# Substitutions in a nanobody against a YqcC-like protein

Target, a YqcC-like domain-containing protein from Gammaproteobacteria: MRDSAALAAALQELEGELRQWGLWSLEPPSAAQLASEAPFCADTLAFEQWLQWVFIPQVNQLLATGASLPGPCALRPMGEQAFVHLGRRQTGLLAVLARIDRHASTLVD

Starting nanobody: QVQLQESGGGLVQPGGSLRLSCAASGFTSFILAMSWVRQAPGEGREWVSDIIYQVGTTYYADSVKGRFTIARDNVKNTLYLLMDSLKSDDTAVYYCARVDLDLGTGRNKTYWGQGTQVTVSS

This is the structural model for those sequences.
């Protein structure tokens, strides 16, 4: 299986999981929130907002152009902190994040 | 080298209209948002309008809502601010700002233009 196709499928699964648990927003962040210089906009965005509005669109654009990723992903550890409030419901989200981390690692370089 | 260049400012009478442009060049990163921000003499910066690039959603400060329109031309890599029904309170230097994602660091970066003067005088 091509790793870029597997990553694209995992991004679709991530969207599905976020929607299932009410974490997919209809209104985008403001430009001020997106202008945060903190890593992952941690001071202005929830992690699920960063995933929806920053990460997913950018990786999809890289895949569409055939570009490699600039470095490894470590999304699962961030999800473990961000989704603790979901309790056992977070299991599917974390599994998808782990798959994204694995597939992204094969597209670096 | 990345560059944002505003143009289209000038002197206009109250009730008049202007169109500001912000031409972007040299960018290879992923754009997240663009904004117009203004600064009147002796004042701090005042946010005017945003456009969120992935979805095209626009936001406006209450002071300009209904009079100003933010727009983009992706072919020309140019952001516009269409200003109608101008008032003396709109007198300011207008700056465009652009927020890009740096995927290598996971940090966003804001770039600023040099500004263009708008003067509304009776």
């Amino acid at each position: 299986m091509r790793d870029s196709a597997a990553l694209a499928a995992a991004l679709q699964e991530l969207e599905g999981e976020l929607r299932q648990w009410g974490l997919w927003s209809l209104e985008p962040p403001s430009a001020a929130q997106l202008a945060s210089e903190a890593p992952f906009c941690a001071d202005t965005l929830a992690f699920e907002q960063w995933l929806q509005w920053v990460f997913i669109p950018q990786v999809n654009q890289l895949l569409a152009t055939g570009a490699s990723l600039p470095g490894p992903c470590a999304l699962r550890p961030m999800g473990e902190q961000a989704f603790v409030h979901l309790g056992r419901r977070q299991t599917g989200l974390l599994a998808v994040l782990a798959r994204i981390d694995r597939h992204a690692s094969t597209l670096v370089d | 080298q990345v560059q944002l260049q505003e143009s289209g400012g000038g002197l206009v009478q109250p009730g008049g209209s202007l169109r500001l442009s912000c031409a972007a060049s040299g960018f290879t990163s992923f754009i997240l948002a663009m904004s117009w921000v203004r600064q009147a003499p002796g004042e701090g910066r005042e946010w005017v309008s945003d456009i969120i690039y992935q979805v095209g959603t626009t936001y406006y400060a209450d002071s300009v809502k209904g009079r100003f329109t933010i727009a983009r031309d992706n072919v020309k890599n140019t952001l516009y601010l269409l200003m109608d029904s101008l008032k003396s309170d709109d007198t300011a230097v207008y700056y465009c700002a652009r927020v890009d994602l740096d995927l290598g660091t996971g940090r966003n970066k804001t770039y600023w233009g040099q500004g263009t003067q708008v003067t509304v005088s009776s």

The site on the target combines helical surfaces around Ala31–Ala35 and Trp50–Leu62 with loops carrying Pro28, Phe40 and Pro70. Numbering runs sequentially along each chain, without an antibody scheme.

All structures and binding outcomes here are computed, not measured. Each step alters the parent, meaning the best design so far, and is compared with it.

## Step 1: F30Y/L103A

Problem: Binder Phe30 in CDR1 rests against target Gln58, Gln61 and Leu62; Leu103 in CDR3 meets target Gln58 and Pro70. Would you keep F30Y/L103A or drop it?

Solution: Drop it; predicted binding suffers. No reliable pose emerges, and either substitution could be responsible.

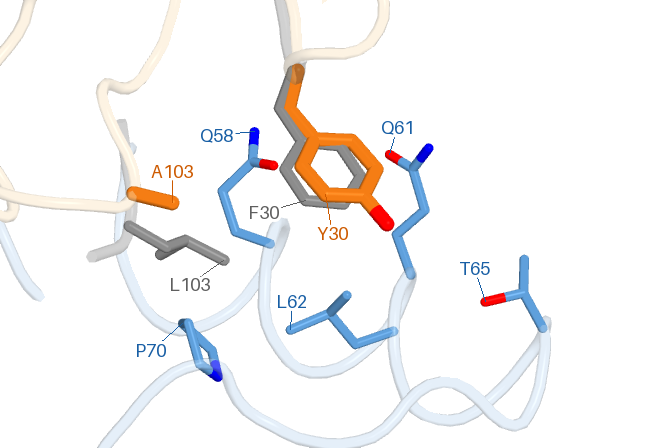
F30Y/L103A overlaid on the parent's pose, with old side chains gray, new ones orange, and target residues, including Gln58, Leu62 and Pro70, blue. Here and below, any dashes link polar atoms that lie close in one sampled model; the discussion ignores those that don't recur across predictions.

## Step 2: Q54L/V99W

Problem: Binder Gln54 in CDR2 touches target Pro57; Val99 in CDR3 touches target Leu34 and Ala35. Would Q54L/V99W strengthen the grip?

Solution: No, the predicted grip weakens. Tryptophan may be too bulky, though the pose is too uncertain to tell.

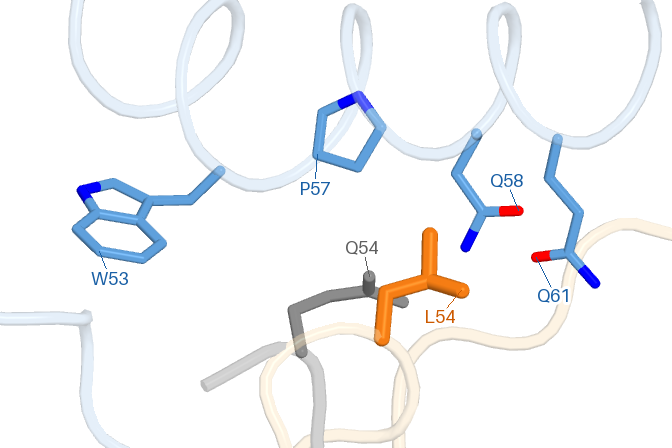
Q54L beside target Trp53, Pro57 and Gln58.

## Step 3: R107N/T110P

Problem: In CDR3, Arg107 hydrogen-bonds to the target's Glu37 backbone and lies against its Pro39, while Thr110 grazes target Ala35. What affinity change is expected for R107N/T110P?

Solution: A predicted decrease, without a dependable pose. Asparagine may lack the reach, or proline may distort the loop.

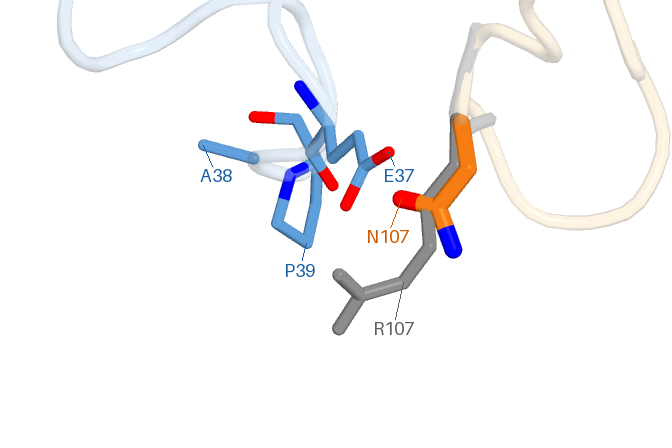
R107N near target Glu37, Ala38 and Pro39.

## Step 4: F30S/V99Y

Problem: Binder Phe30 covers target Gln58, Gln61 and Leu62; binder Val99 meets target Leu34 and Ala35. Is binding with F30S/V99Y tighter, looser or the same?

Solution: Looser, by prediction. The new contacts are unresolved, but serine could sacrifice packing and tyrosine could crowd the helix.

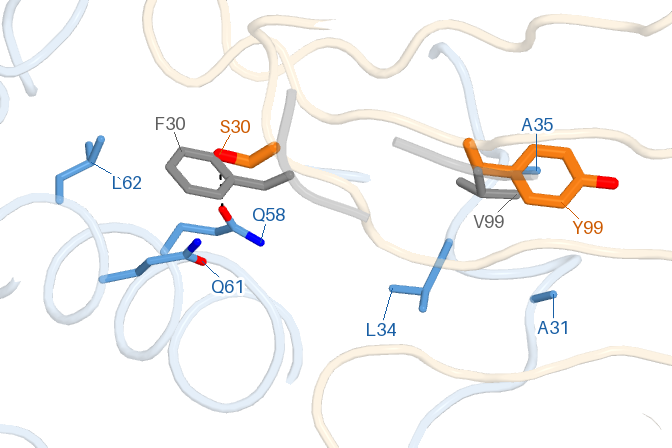
F30S/V99Y with target Leu34, Ala35, Gln58 and Gln61.

## Step 5: D50Y/T110A

Problem: Asp50 in CDR2 touches target Ala31 and hydrogen-bonds to its backbone; binder Thr110 skims target Ala35. How does D50Y/T110A fare against the parent?

Solution: It is predicted to fare worse. Losing aspartate's hydrogen bond is a plausible cause, with no trustworthy pose to confirm it.

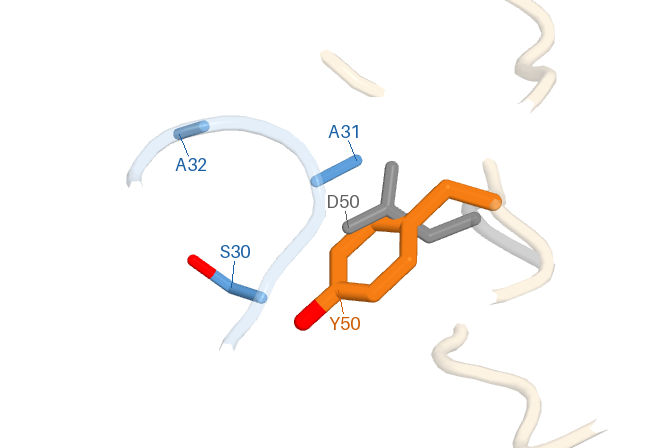
D50Y overlaid on the parent's pose near target Ser30, Ala31 and Ala32.

## Step 6: F30Y

Problem: F30Y alone adds a hydroxyl to the binder ring facing target Gln58, Gln61 and Leu62. Keep it or drop it?

Solution: Drop it; modelled binding suffers. Although the geometry is uncertain, the hydroxyl probably brings unwelcome polarity or bulk.

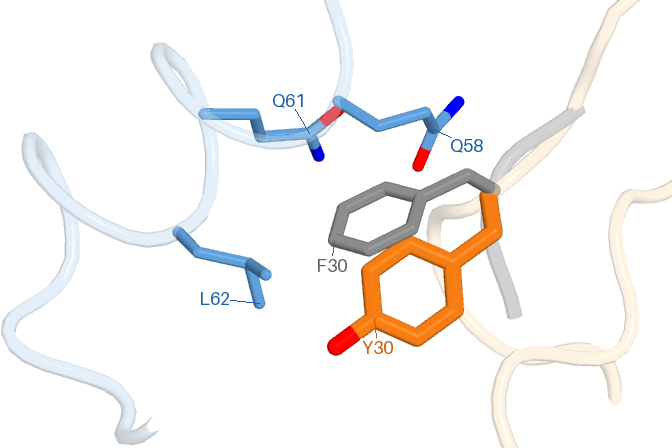
F30Y beside target Gln58, Gln61 and Leu62.

## Step 7: F30D/L32D

Problem: In CDR1, Phe30 contacts target Gln58, Gln61 and Leu62, and Leu32 contacts target Val54. Would F30D/L32D strengthen the hold?

Solution: No, the computed hold weakens, and no clear pose forms. Burying carboxylates in place of nonpolar side chains is probably costly.

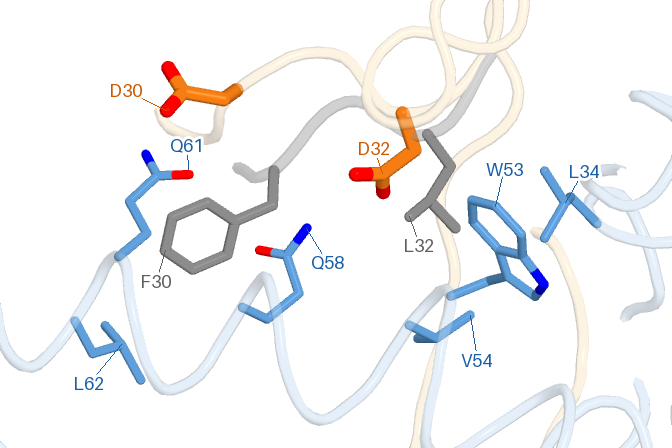
F30D/L32D overlaid on the parent's pose near target Val54, Gln58 and Leu62.

## Step 8: D50E

Problem: Binder Asp50 hydrogen-bonds to the target's Ala31 backbone. D50E lengthens it while keeping the charge. How should affinity change?

Solution: A decrease is predicted. The pose is unsettled, but charge alone seems insufficient; the bond may need aspartate's shorter reach.

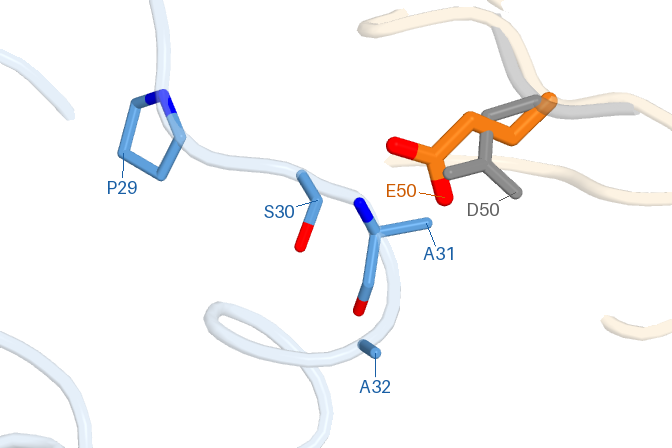
D50E overlaid on the parent's pose near target Ser30, Ala31 and Ala32.

## Step 9: D50N/L101M

Problem: Binder Asp50 bonds to target Ala31, and Leu101 in CDR3 leans on target Val54 and Gln58. What is your verdict on D50N/L101M: tighter, looser or the same?

Solution: Looser in the prediction, so the starting design remains the parent. There are no reliable contacts to explain why.

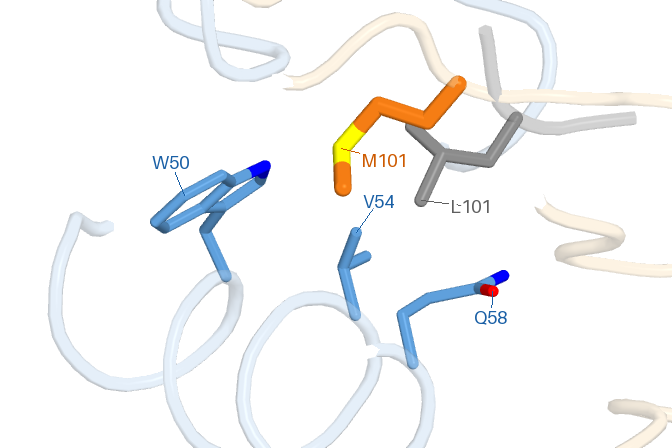
L101M among target Trp50, Val54 and Gln58.

## Step 10: G104Y/N108D

Problem: In CDR3, Gly104 brushes target Pro70, and Asn108 hydrogen-bonds to the target's Leu34 backbone. How does G104Y/N108D compare with the parent?

Solution: Its predicted binding is far worse, with no credible pose. Aspartate lacks asparagine's hydrogen-bond donor, and the loop may need glycine's flexibility.

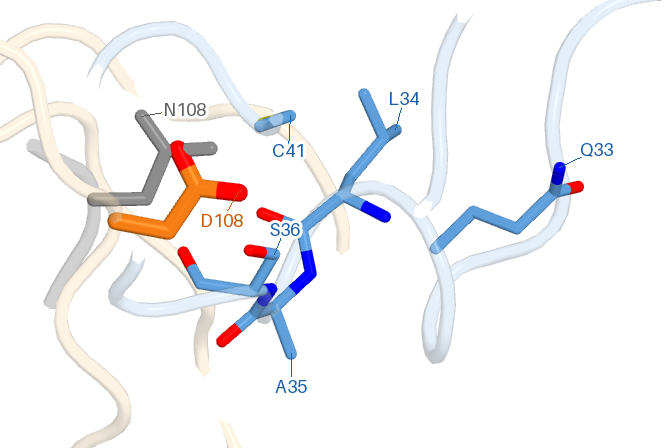
N108D overlaid on the parent's pose near target Leu34, Ala35 and Ser36.

## Step 11: L101H

Problem: Binder Leu101 sits against target Val54 and Gln58. Would you keep L101H or drop it?

Solution: Keep it; predicted binding improves greatly, making this the parent. His101 retains those contacts and reaches target Trp50, while binder Leu32 gains target Leu34. A flat, polar ring plausibly suits a spot between tryptophan and glutamine.

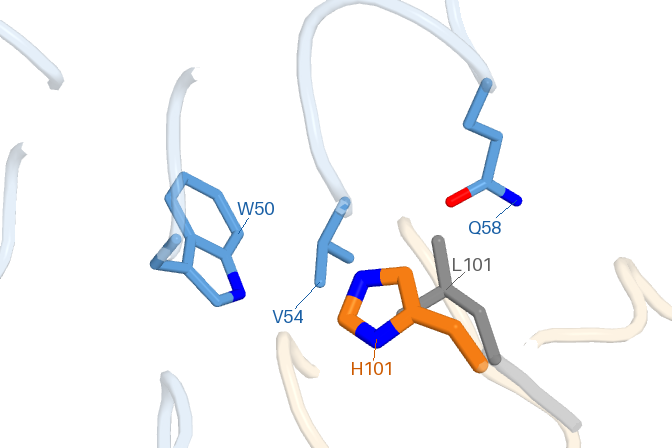
L101H among target Trp50, Val54 and Gln58.

## Step 12: F30L/G106Y

Problem: Binder Phe30 now touches target Pro57, Gln58 and Gln61; Gly106 in CDR3 shares a backbone hydrogen bond with target Phe40. Would F30L/G106Y strengthen the grip?

Solution: Yes, predicted binding strengthens, and both substitutions carry forward. The old contacts persist, and Tyr106 adds packing against target Phe40 and Trp50 and a hydrogen bond to the target's Pro72 backbone. Binder Leu103 also gains target Leu69. Filling the space beside glycine may help, but neither substitution is tested alone.

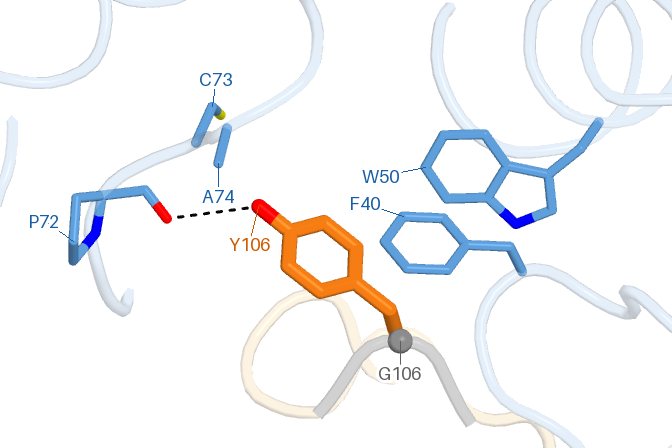
G106Y with target Phe40, Trp50 and Pro72.

## Step 13: L32K/G104L

Problem: Binder Leu32 nestles against target Leu34 and Val54; binder Gly104 scarcely reaches target Pro70. What affinity change do you expect from L32K/G104L?

Solution: A large predicted decrease. Lys32 loses target Leu34 but still touches Val54 and hydrogen-bonds to its backbone. Leu104 meets target Pro70, and binder Tyr59 bonds to target Glu27. Burying a charge or straining the loop may outweigh these additions.

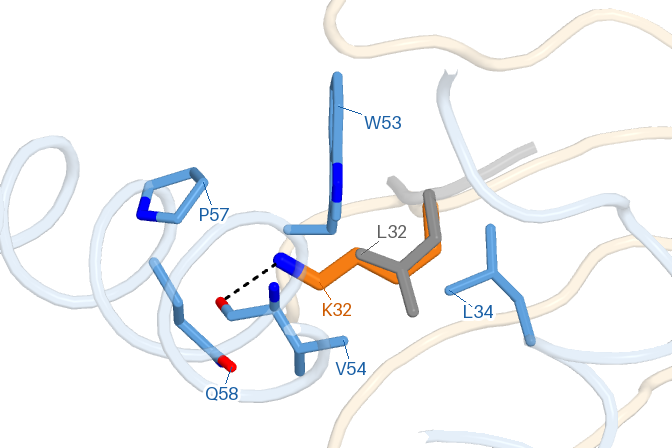
L32K near target Leu34, Trp53 and Val54.

## Step 14: L30F/N108S

Problem: Binder Leu30 contacts target Pro57, Gln58 and Gln61; binder Asn108 bonds to the target's Leu34 backbone. Is L30F/N108S tighter, looser or the same?

Solution: Tighter, as modelled, and it becomes the parent. The restored Phe30 has the same partners, while Ser108 keeps the bond and adds target Ala35. Binder Asp50, Tyr59 and His101 gain hydrogen bonds to target Ala31, Pro28 and Gln58, respectively, though binder Ile52, Val99 and Leu103 lose some packing. Either substitution might help the interface settle.

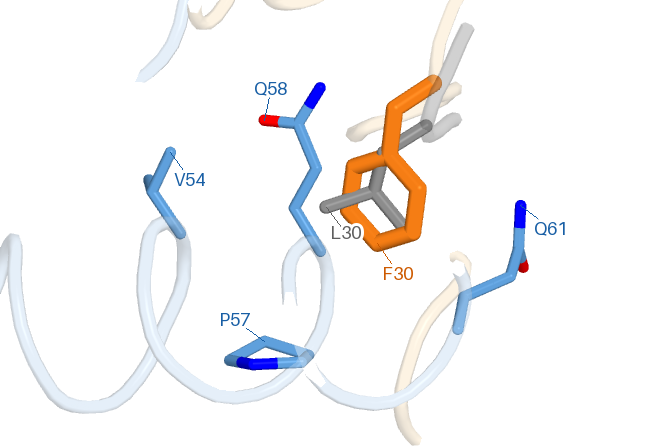
L30F beside target Pro57, Gln58 and Gln61.

## Step 15: Y106K

Problem: Binder Tyr106 lies against target Phe40 and Trp50 and bonds to the Phe40 and Pro72 backbones. How does Y106K fare?

Solution: About equally in predicted binding, so the parent stays. Lys106 preserves those contacts and adds target Cys73. Binder Ser108 gains a backbone bond with target Ser36, while binder His101 loses a bond to target Gln58. Lysine's long chain and polar tip apparently stand in for tyrosine.

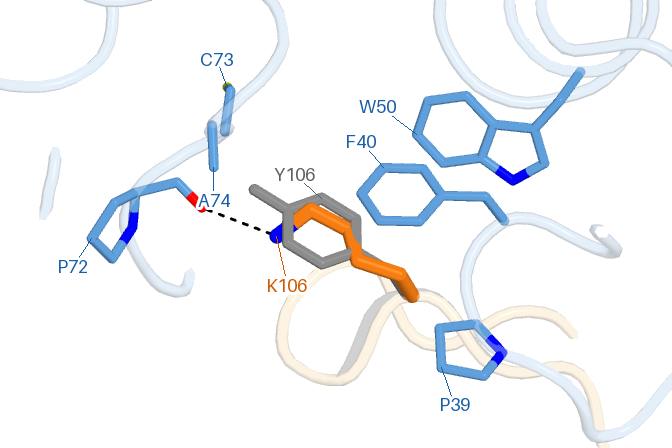
Y106K with target Phe40, Trp50, Pro72 and Cys73.

## Step 16: I52E/T110R

Problem: Ile52 in CDR2 touches target Pro28, Ser30 and Leu34; binder Thr110 just reaches target Ala35. Would you keep I52E/T110R?

Solution: Drop it; computed binding suffers. Glu52 retains only target Pro28, and Arg110 remains peripheral. Binder Gln54 gains target Trp53, but binder Asp50 and Tyr59 lose their hydrogen bonds, and binder Thr57 leaves Pro28. A charge on this largely nonpolar patch may unsettle CDR2.

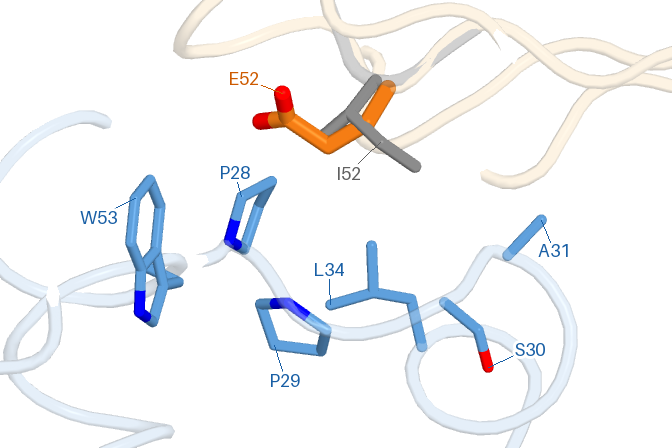
I52E near target Pro28, Ser30 and Leu34.

## The resulting design and its interface

The best design overall, L101H/G106Y/N108S, is predicted to bind far better than the start: QVQLQESGGGLVQPGGSLRLSCAASGFTSFILAMSWVRQAPGEGREWVSDIIYQVGTTYYADSVKGRFTIARDNVKNTLYLLMDSLKSDDTAVYYCARVDHDLGTYRSKTYWGQGTQVTVSS

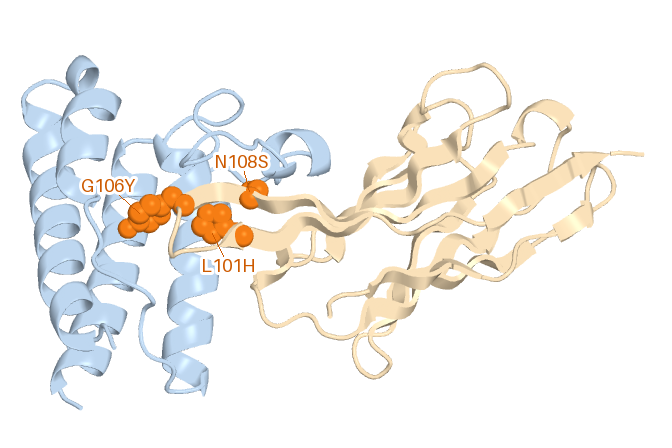
The final complex, with the target pale blue, the binder pale orange and side chains differing from the start as orange spheres.

In CDR3, the predictions most clearly favor histidine at 101, against target Trp50, Val54 and Gln58. At binder position 106, tyrosine and lysine serve about equally, suggesting a long side chain with a hydrogen-bond donor for the target's Pro72 backbone. Binder Arg107 and Ser108 also bond to target backbone, although their substitutions are tested only in pairs.

Elsewhere on the binder, the predictions favor nonpolar side chains at 30 and 32, along the target's Val54–Gln61 stretch, and at 52, beside target Pro28 and Leu34. They also favor the short aspartate at 50, facing target Ala31.

They argue directly against tyrosine at binder position 30 and glutamate at 50. Paired substitutions suggest, less firmly, avoiding charges at 30, 32 and 52, large aromatics at 99, bulky replacements for Gly104 and aspartate at 108.